Substitutions in a minibinder against carbamoyl phosphate synthase

The target was the glutamine amidotransferase type-1 domain of the carbamoyl phosphate synthase small chain from Helicobacter pylori.

Target sequence: IIAVLDFGAKGNILNELQNVGLKALIYPHHTKASELIKAYEKKEISGIFLSNGPGDPLSLQQEIGEIKQLINAKIPMLGICLGHQLLSIAQGYPTYKLKFGHHGSNHPVKNLKTNAVEITAQNHNYCVPEDIEEIAIITHRNLFDNTIEGVRYKNAPIISVQHHPESSPGPKESHYIFKEFVELLKDF

Starting binder sequence: QEERERRRRRRLQRAIMQRLDELEREIEGFEEGTERFYELLNRARRNIGDPDKALRLIQELIKEMERQ

The predicted pose of the binder on its target:
Amino acid sequence: IIAVLDFGAKGNILNELQNVGLKALIYPHHTKASELIKAYEKKEISGIFLSNGPGDPLSLQQEIGEIKQLINAKIPMLGICLGHQLLSIAQGYPTYKLKFGHHGSNHPVKNLKTNAVEITAQNHNYCVPEDIEEIAIITHRNLFDNTIEGVRYKNAPIISVQHHPESSPGPKESHYIFKEFVELLKDF
Amino acid sequence: QEERERRRRRRLQRAIMQRLDELEREIEGFEEGTERFYELLNRARRNIGDPDKALRLIQELIKEMERQ
């Protein structure tokens, strides 16, 4: 069972979680970390998913504070799009604004571990900074401008991606991140 | 499988060409200093057969546009 912090999740996210064998419990994005930590300690949830959502991630300061507590509790987490940005900000690496943004369904993203390239949908104006390399392994990059598209944190059981894997045209090209999250959960 | 790789290569080439068309339209928004932009754009188009080179040229073009 996975807790979903819902910042405006697209409807197909729950289907993607179900397809990899995860049951989702939906929590409002303003849910207190103490509630989720208690649920994790009681084994009522095995991890947390931070959904996509609209807007500037820096405007969500209360939620960022709660996410810091969840990270410190070492709860397995997956972040997508907005969630990816919030995980960076919560650890002291604020996003920066892209001059032109990433908008379109045709951005090639390289998985640096496998060298596979997938064409992704992008709709964002902010990016996680290169400094995140101090605490994370960079797993994905946008091939148009070499910006960060995915990370695996070195000292926390957390993975995140900027692009929308649930909206990819190929069934296996984007869905592997949910399978990777399942593997991460098995270790915790 | 080789057929899956050929399809992905063709998709990448199409994505590069679409991006180059988008960048050309963005260049039209600059009032001056665009000769270098068009040089990089046209080189990337000529190199579509070598996607790695075309991508490096796109990255350079975007950096040049950001400096303005």

All structures were computer models, and the effects on binding were predicted from them rather than measured.

The first candidate, with the binder substitutions Q18E+F30Y, was predicted to strengthen binding. The starting design could not be placed reliably on the target, but now E18 in helix 1 formed a hydrogen bond to target N106, and Y30 in the following loop formed one to target K99. A carboxylate is a good acceptor for an asparagine amide, and tyrosine offers a hydroxyl that phenylalanine lacks. Either could have helped, and both were kept in the running best.

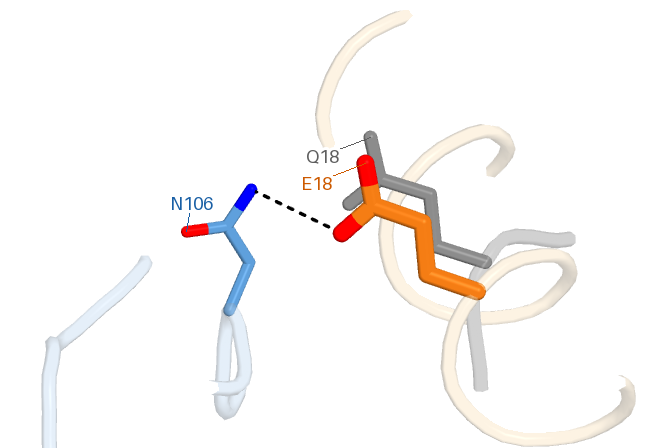
Q18E beside target N106, with the old side chain in gray, the new one in orange and the target in blue. In every panel, a dashed line is a polar contact in that particular model; the text counts only contacts that most of the models share.

E18I+E22F+L55H+I62P was predicted to weaken binding sharply, and left no dependable model of the complex. In the running best, binder E18 had bonded to target N106 and E22 had grazed target H103, while in helix 3, L55 lay against target L143 and F144, and I62 against target D145. An isoleucine side chain cannot form hydrogen bonds, histidine is more polar than leucine, and proline disrupts helices, so several causes were plausible.

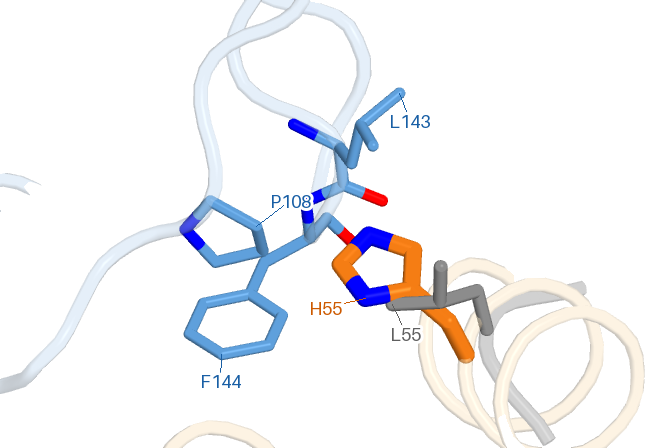
L55H, laid onto the earlier design's pose, with target P108, L143 and F144.

On its own, R8L in helix 1 was predicted to strengthen binding. The arginine had only brushed target E173, whereas the leucine settled against target I119. Trading a marginal contact between charges for a hydrophobic one probably suited this exposed strand residue. L8 was carried forward.

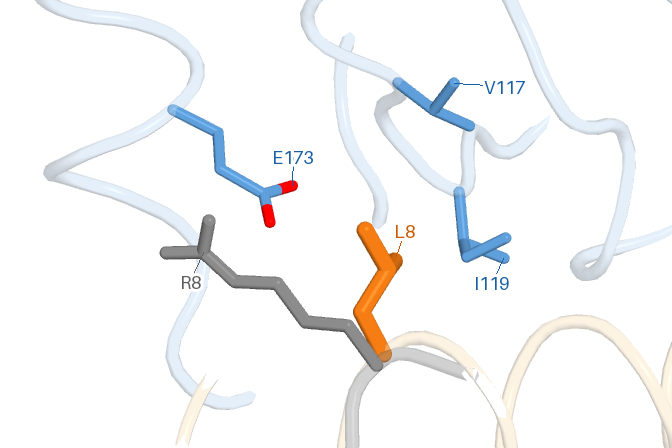
R8L with target V117, I119 and E173.

M17R+R19K+G29K, all in helix 1, was predicted to strengthen binding and became the running best. Binder K19 rested on target F144 as the arginine had, and positions 17 and 29 had no lasting contact with the target before or after. Elsewhere, binder Q59 gained a contact with target D145. Replacing glycine may have steadied the end of the helix, but the contacts did not single out a cause.

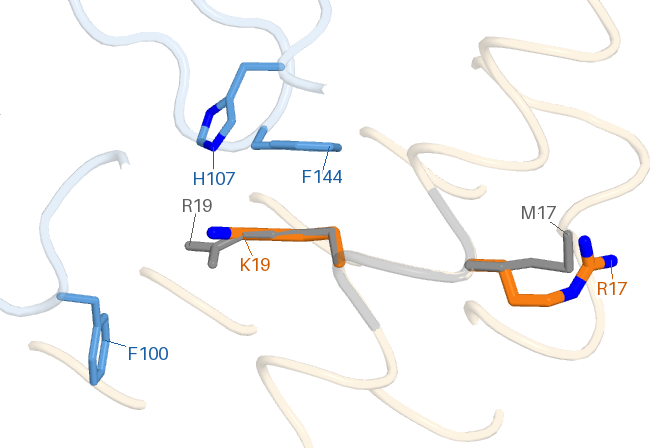
R19K and M17R with target F100, H107 and F144.

For A15K+E18D+M65S+E66Q, the prediction was much weaker binding, with no trustworthy placement of the binder. All four original residues had touched the target: A15 and E18 met target N106, M65 made a backbone hydrogen bond to target K99 and lay on target F100, and E66 leaned on target K99. Lysine may have crowded position 15, while the shorter aspartate and serine may have fallen short of their partners.

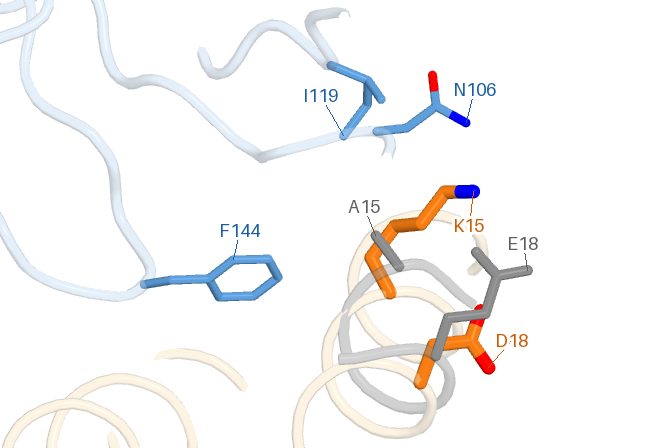
A15K and E18D with target N106, I119 and F144.

I62V left predicted binding about the same and was not kept. The isoleucine in helix 3 had pressed against target F144 and D145, which valine, one carbon smaller, only just reached. Binder Q59 meanwhile picked up a contact with target L143, which perhaps offset the looser fit.

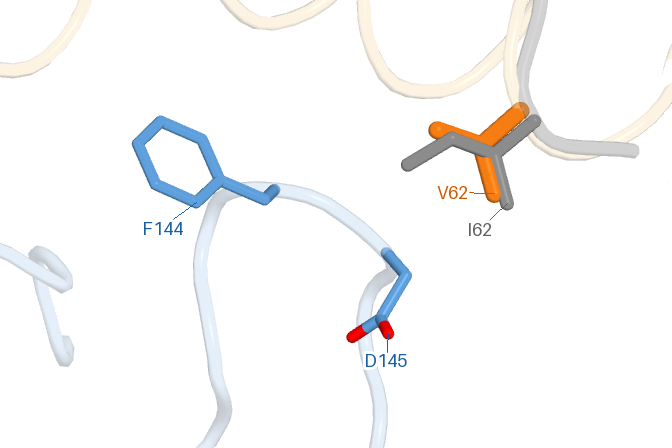
I62V with target F144 and D145.

The candidate E28R+E31P made no appreciable difference to predicted binding, so the running best stood. Neither position, one late in helix 1 and the other in the adjoining loop, engaged the target in either form. That probably explained why a charge reversal was tolerated, and loops generally accept proline more readily than helices do.

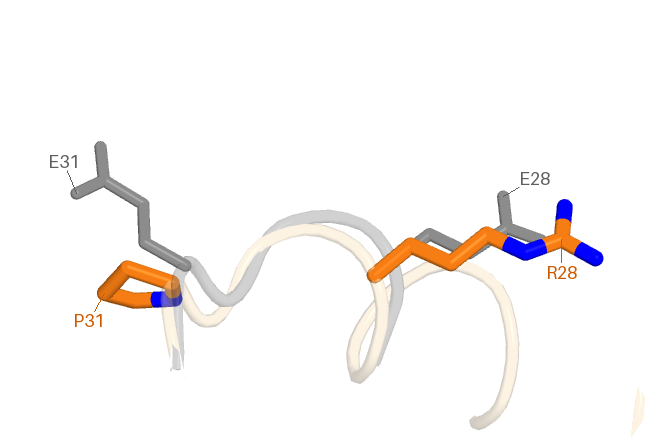
E28R and E31P, with no target residue near enough to be drawn.

With L55F, predicted binding was essentially unchanged. The phenylalanine kept the leucine's contacts with target L143 and F144 and also reached target P108. However, binder L12 shifted from target P108 to I119, and binder I62 lost target F144. The larger ring seemed to redistribute the packing without a net gain, and the candidate was set aside.

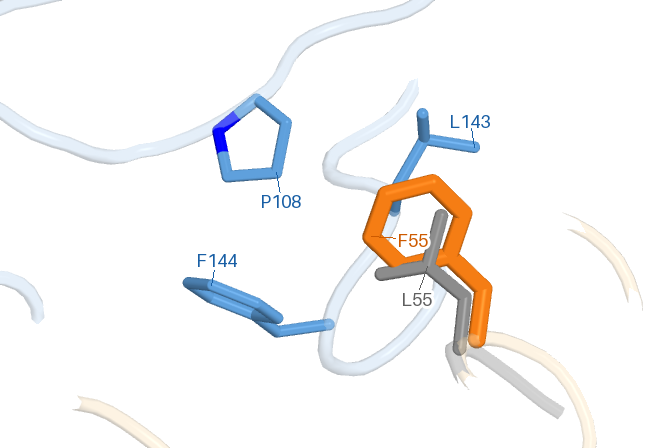
L55F with target P108, L143 and F144.

Q1S+R9E+E32G+L55F was predicted to strengthen binding, and all four substitutions entered the running best. Binder F55 again covered target P108, L143 and F144, while binder L12 and I62 again lost target P108 and F144, respectively. Position 1 at the chain's start, position 9 in helix 1 and position 32 in the loop had no persistent target partners in either version. Because L55F alone had been neutral, the gain apparently required at least one of these three, perhaps through charge balance or loop flexibility. The contacts did not explain it.

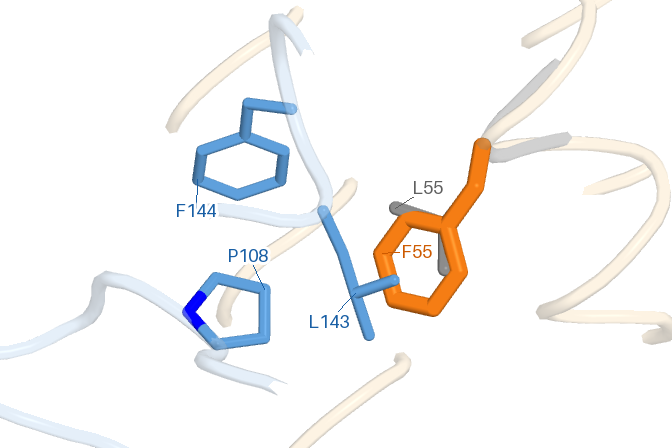
L55F in the combined candidate, with target P108, L143 and F144.

A large loss in binding was predicted for L8W+A15Q+K19V+I58Y, which had no well-defined position on the target. Beforehand, binder L8 had only skimmed target V117 and I119, A15 had sat against target N106, and K19 and I58 had both touched target F144. Three substitutions added bulk at the interface, and valine is a poor helix former. Crowding was a reasonable guess, though no single substitution could be blamed.

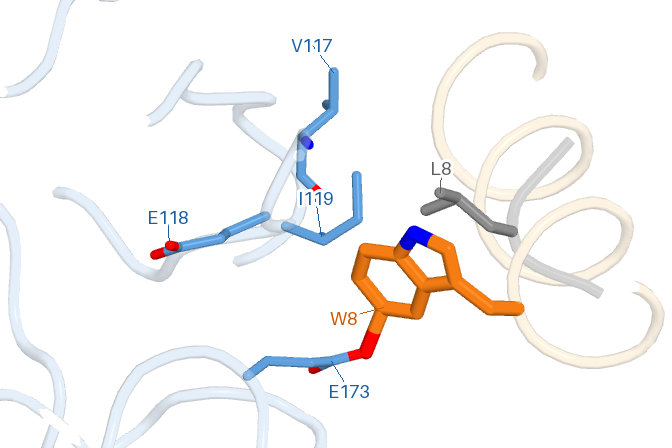
L8W with target V117, E118, I119 and E173.

L8R+L12I+E22P was predicted to weaken binding greatly. The new contacts looked attractive: binder R8 formed a hydrogen bond to the backbone of target V117 and a salt bridge with target E173, while position 12 moved from target I119 to V117. Position 22 had no regular contact either way, but a proline inside helix 1 could have distorted a helix that carried much of the interface. Arginine had also fared worse than leucine at position 8 earlier, so added polar contacts were no guarantee of improvement.

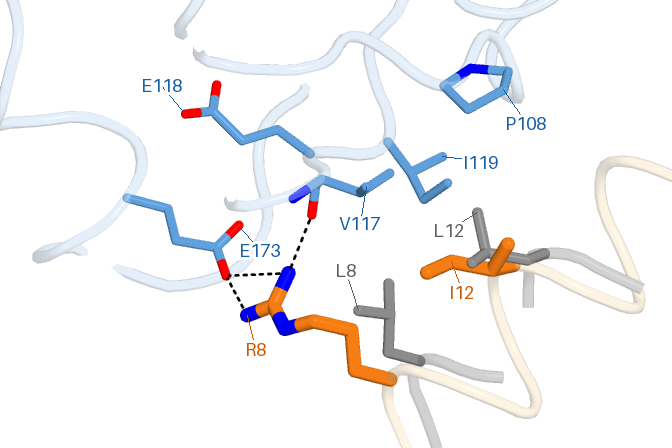
L8R and L12I with target P108, V117, E118, I119 and E173.

The single substitution K19Y was predicted to weaken binding. Tyrosine lay on target F144 as lysine had, and binder L12 regained target P108, but binder I62 lost the contact it made with target F100 in the running best. Pairing two aromatic rings can be favorable, yet here the rigid ring may have nudged the binder out of position where a flexible lysine could adapt.

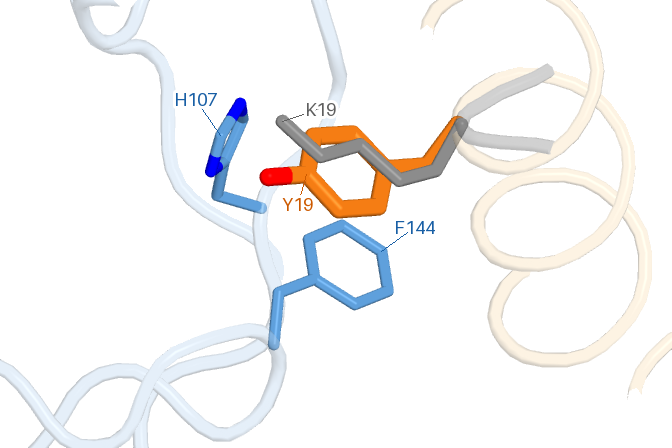
K19Y with target H107 and F144.

Weaker binding was also the prediction for E26D in helix 1. Both acids touched target F100, but binder I62 again lost its contact with that ring. Since the charge was unchanged, the likely causes were aspartate's shorter reach or its lower tendency to form helices. Even a conservative substitution could thus alter packing on another helix.

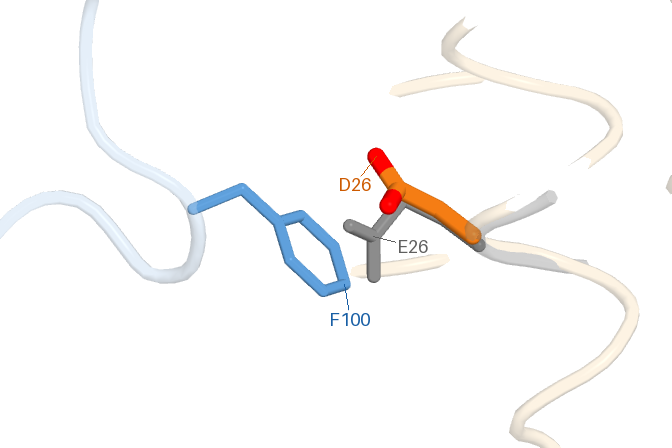
E26D with target F100.

R11L+F55M+I62N was predicted to weaken binding substantially. In helix 1, R11 had lain along target I119, which leucine hardly reached. M55 retained target P108, L143 and F144, while N62 exchanged packing against target F100 and D145 for a hydrogen bond to the backbone of target F144. New contacts from binder L12, I16 and Q59 to target P108, F144 and L143, respectively, did not compensate. Lost packing at positions 11 and 62 was a plausible cause, although neither was isolated.

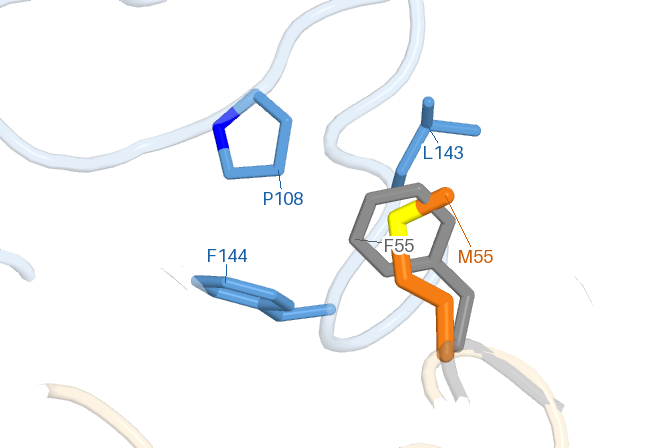
F55M with target P108, L143 and F144.

Predicted binding fell steeply with A15H+E26Y+I62V. Binder H15 touched target I119 as well as N106, Y26 stayed on target F100, and Q59 gained target N146. V62, however, lost target F100 and made only glancing contact with target F144 and D145. Valine had been tolerated in an earlier running best, so suspicion fell on the larger residues at 15 and 26, though valine might have cost more in this setting.

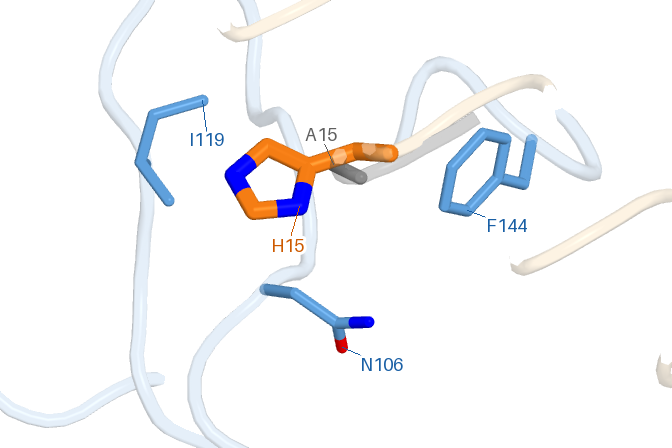
A15H with target N106, I119 and F144.

The combination R11F+L12I+F55Y+I62R was predicted to weaken binding severely, and no reliable complex emerged. It altered both binder residues that had rested firmly on target I119, R11 and L12. It also added a hydroxyl to the ring facing target P108, L143 and F144, and put a long charged side chain where I62 had met target F100 and D145. Polar groups may have suited these largely nonpolar contacts poorly, even with an aspartate nearby.

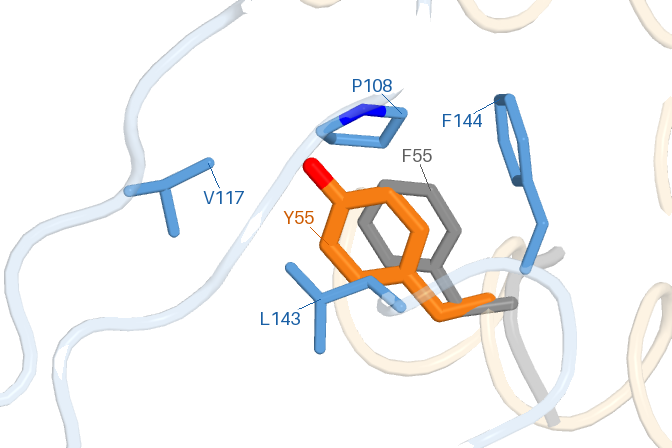
F55Y with target P108, V117, L143 and F144.

K19R+F55V+I58V+M65R was predicted to weaken binding by a wide margin. Binder R19 and V58 still touched target F144, but V55 no longer reached target P108, and R65 kept target F100 while losing the backbone hydrogen bond to target K99. Binder Q59, I62 and E66 lost their packing against target D145, F100 and K99, respectively. In helix 1, R11 gained a salt bridge with target E173, and L12 and A15 reached target P108. The pattern suggested that helix 3 had loosened, at a cost that helix 1 could not repay.

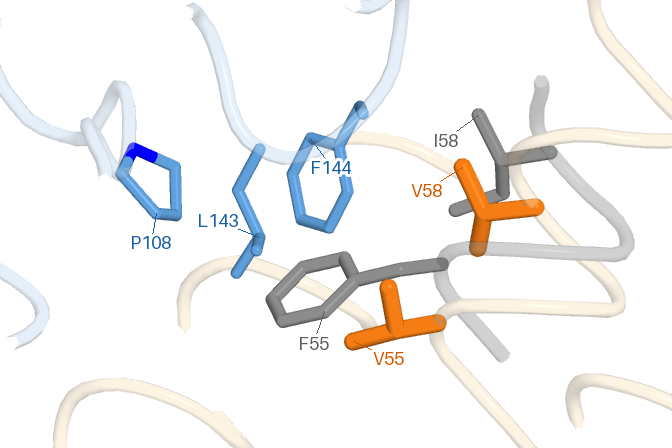
F55V and I58V with target P108, L143 and F144.

The best design overall came from the candidate Q1S+R9E+E32G+L55F, which also carried Q18E+F30Y, R8L and M17R+R19K+G29K. It had a confidently modelled interface and was predicted to bind far more strongly than the start.

Final binder sequence: SEERERRLERRLQRAIREKLDELEREIEKYEGGTERFYELLNRARRNIGDPDKAFRLIQELIKEMERQ

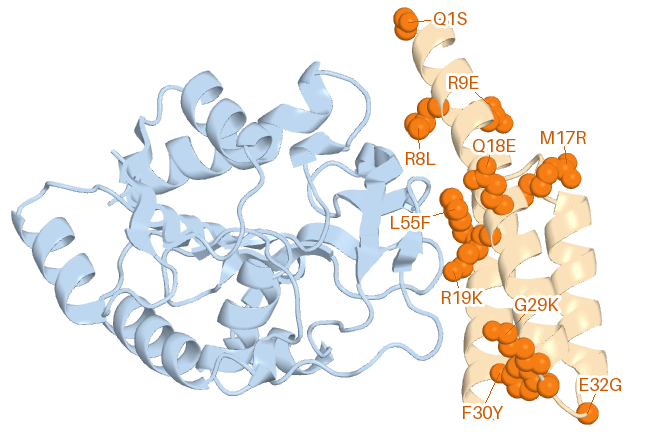
The final complex, with the target in pale blue, the binder in pale orange and the side chains that differ from the start as orange spheres.

Taken together, the predictions favored a binder that covered the target's exposed hydrophobic residues with side chains of fitting size. In helix 3, this meant phenylalanine or leucine at 55 against target L143 and F144, isoleucine at 58 against target F144, and isoleucine at 62 and methionine at 65 against target F100. In helix 1, it meant leucine at 8 near target I119, with R11 and L12 resting on that residue, and long, flexible side chains at 19 and 26: lysine on target F144 and glutamate on target F100.

The favored polar contacts were hydrogen bonds from binder E18 to target N106 and from Y30 to target K99, though these two were only introduced together. Binder Q59 added a hydrogen bond to the backbone of target L143, and M65 and E66 also engaged target K99. Binder R4 remained close to the like charge of target K172, a possible repulsion that went untested.

The predictions disfavored tyrosine at binder position 19 and aspartate at 26, each tested alone and each accompanied by loss of the contact between binder I62 and target F100. They also ran against prolines inside helices, residues larger than alanine at 15, and polar or charged residues at 62 and 65, although that evidence came only from candidates with several substitutions at once.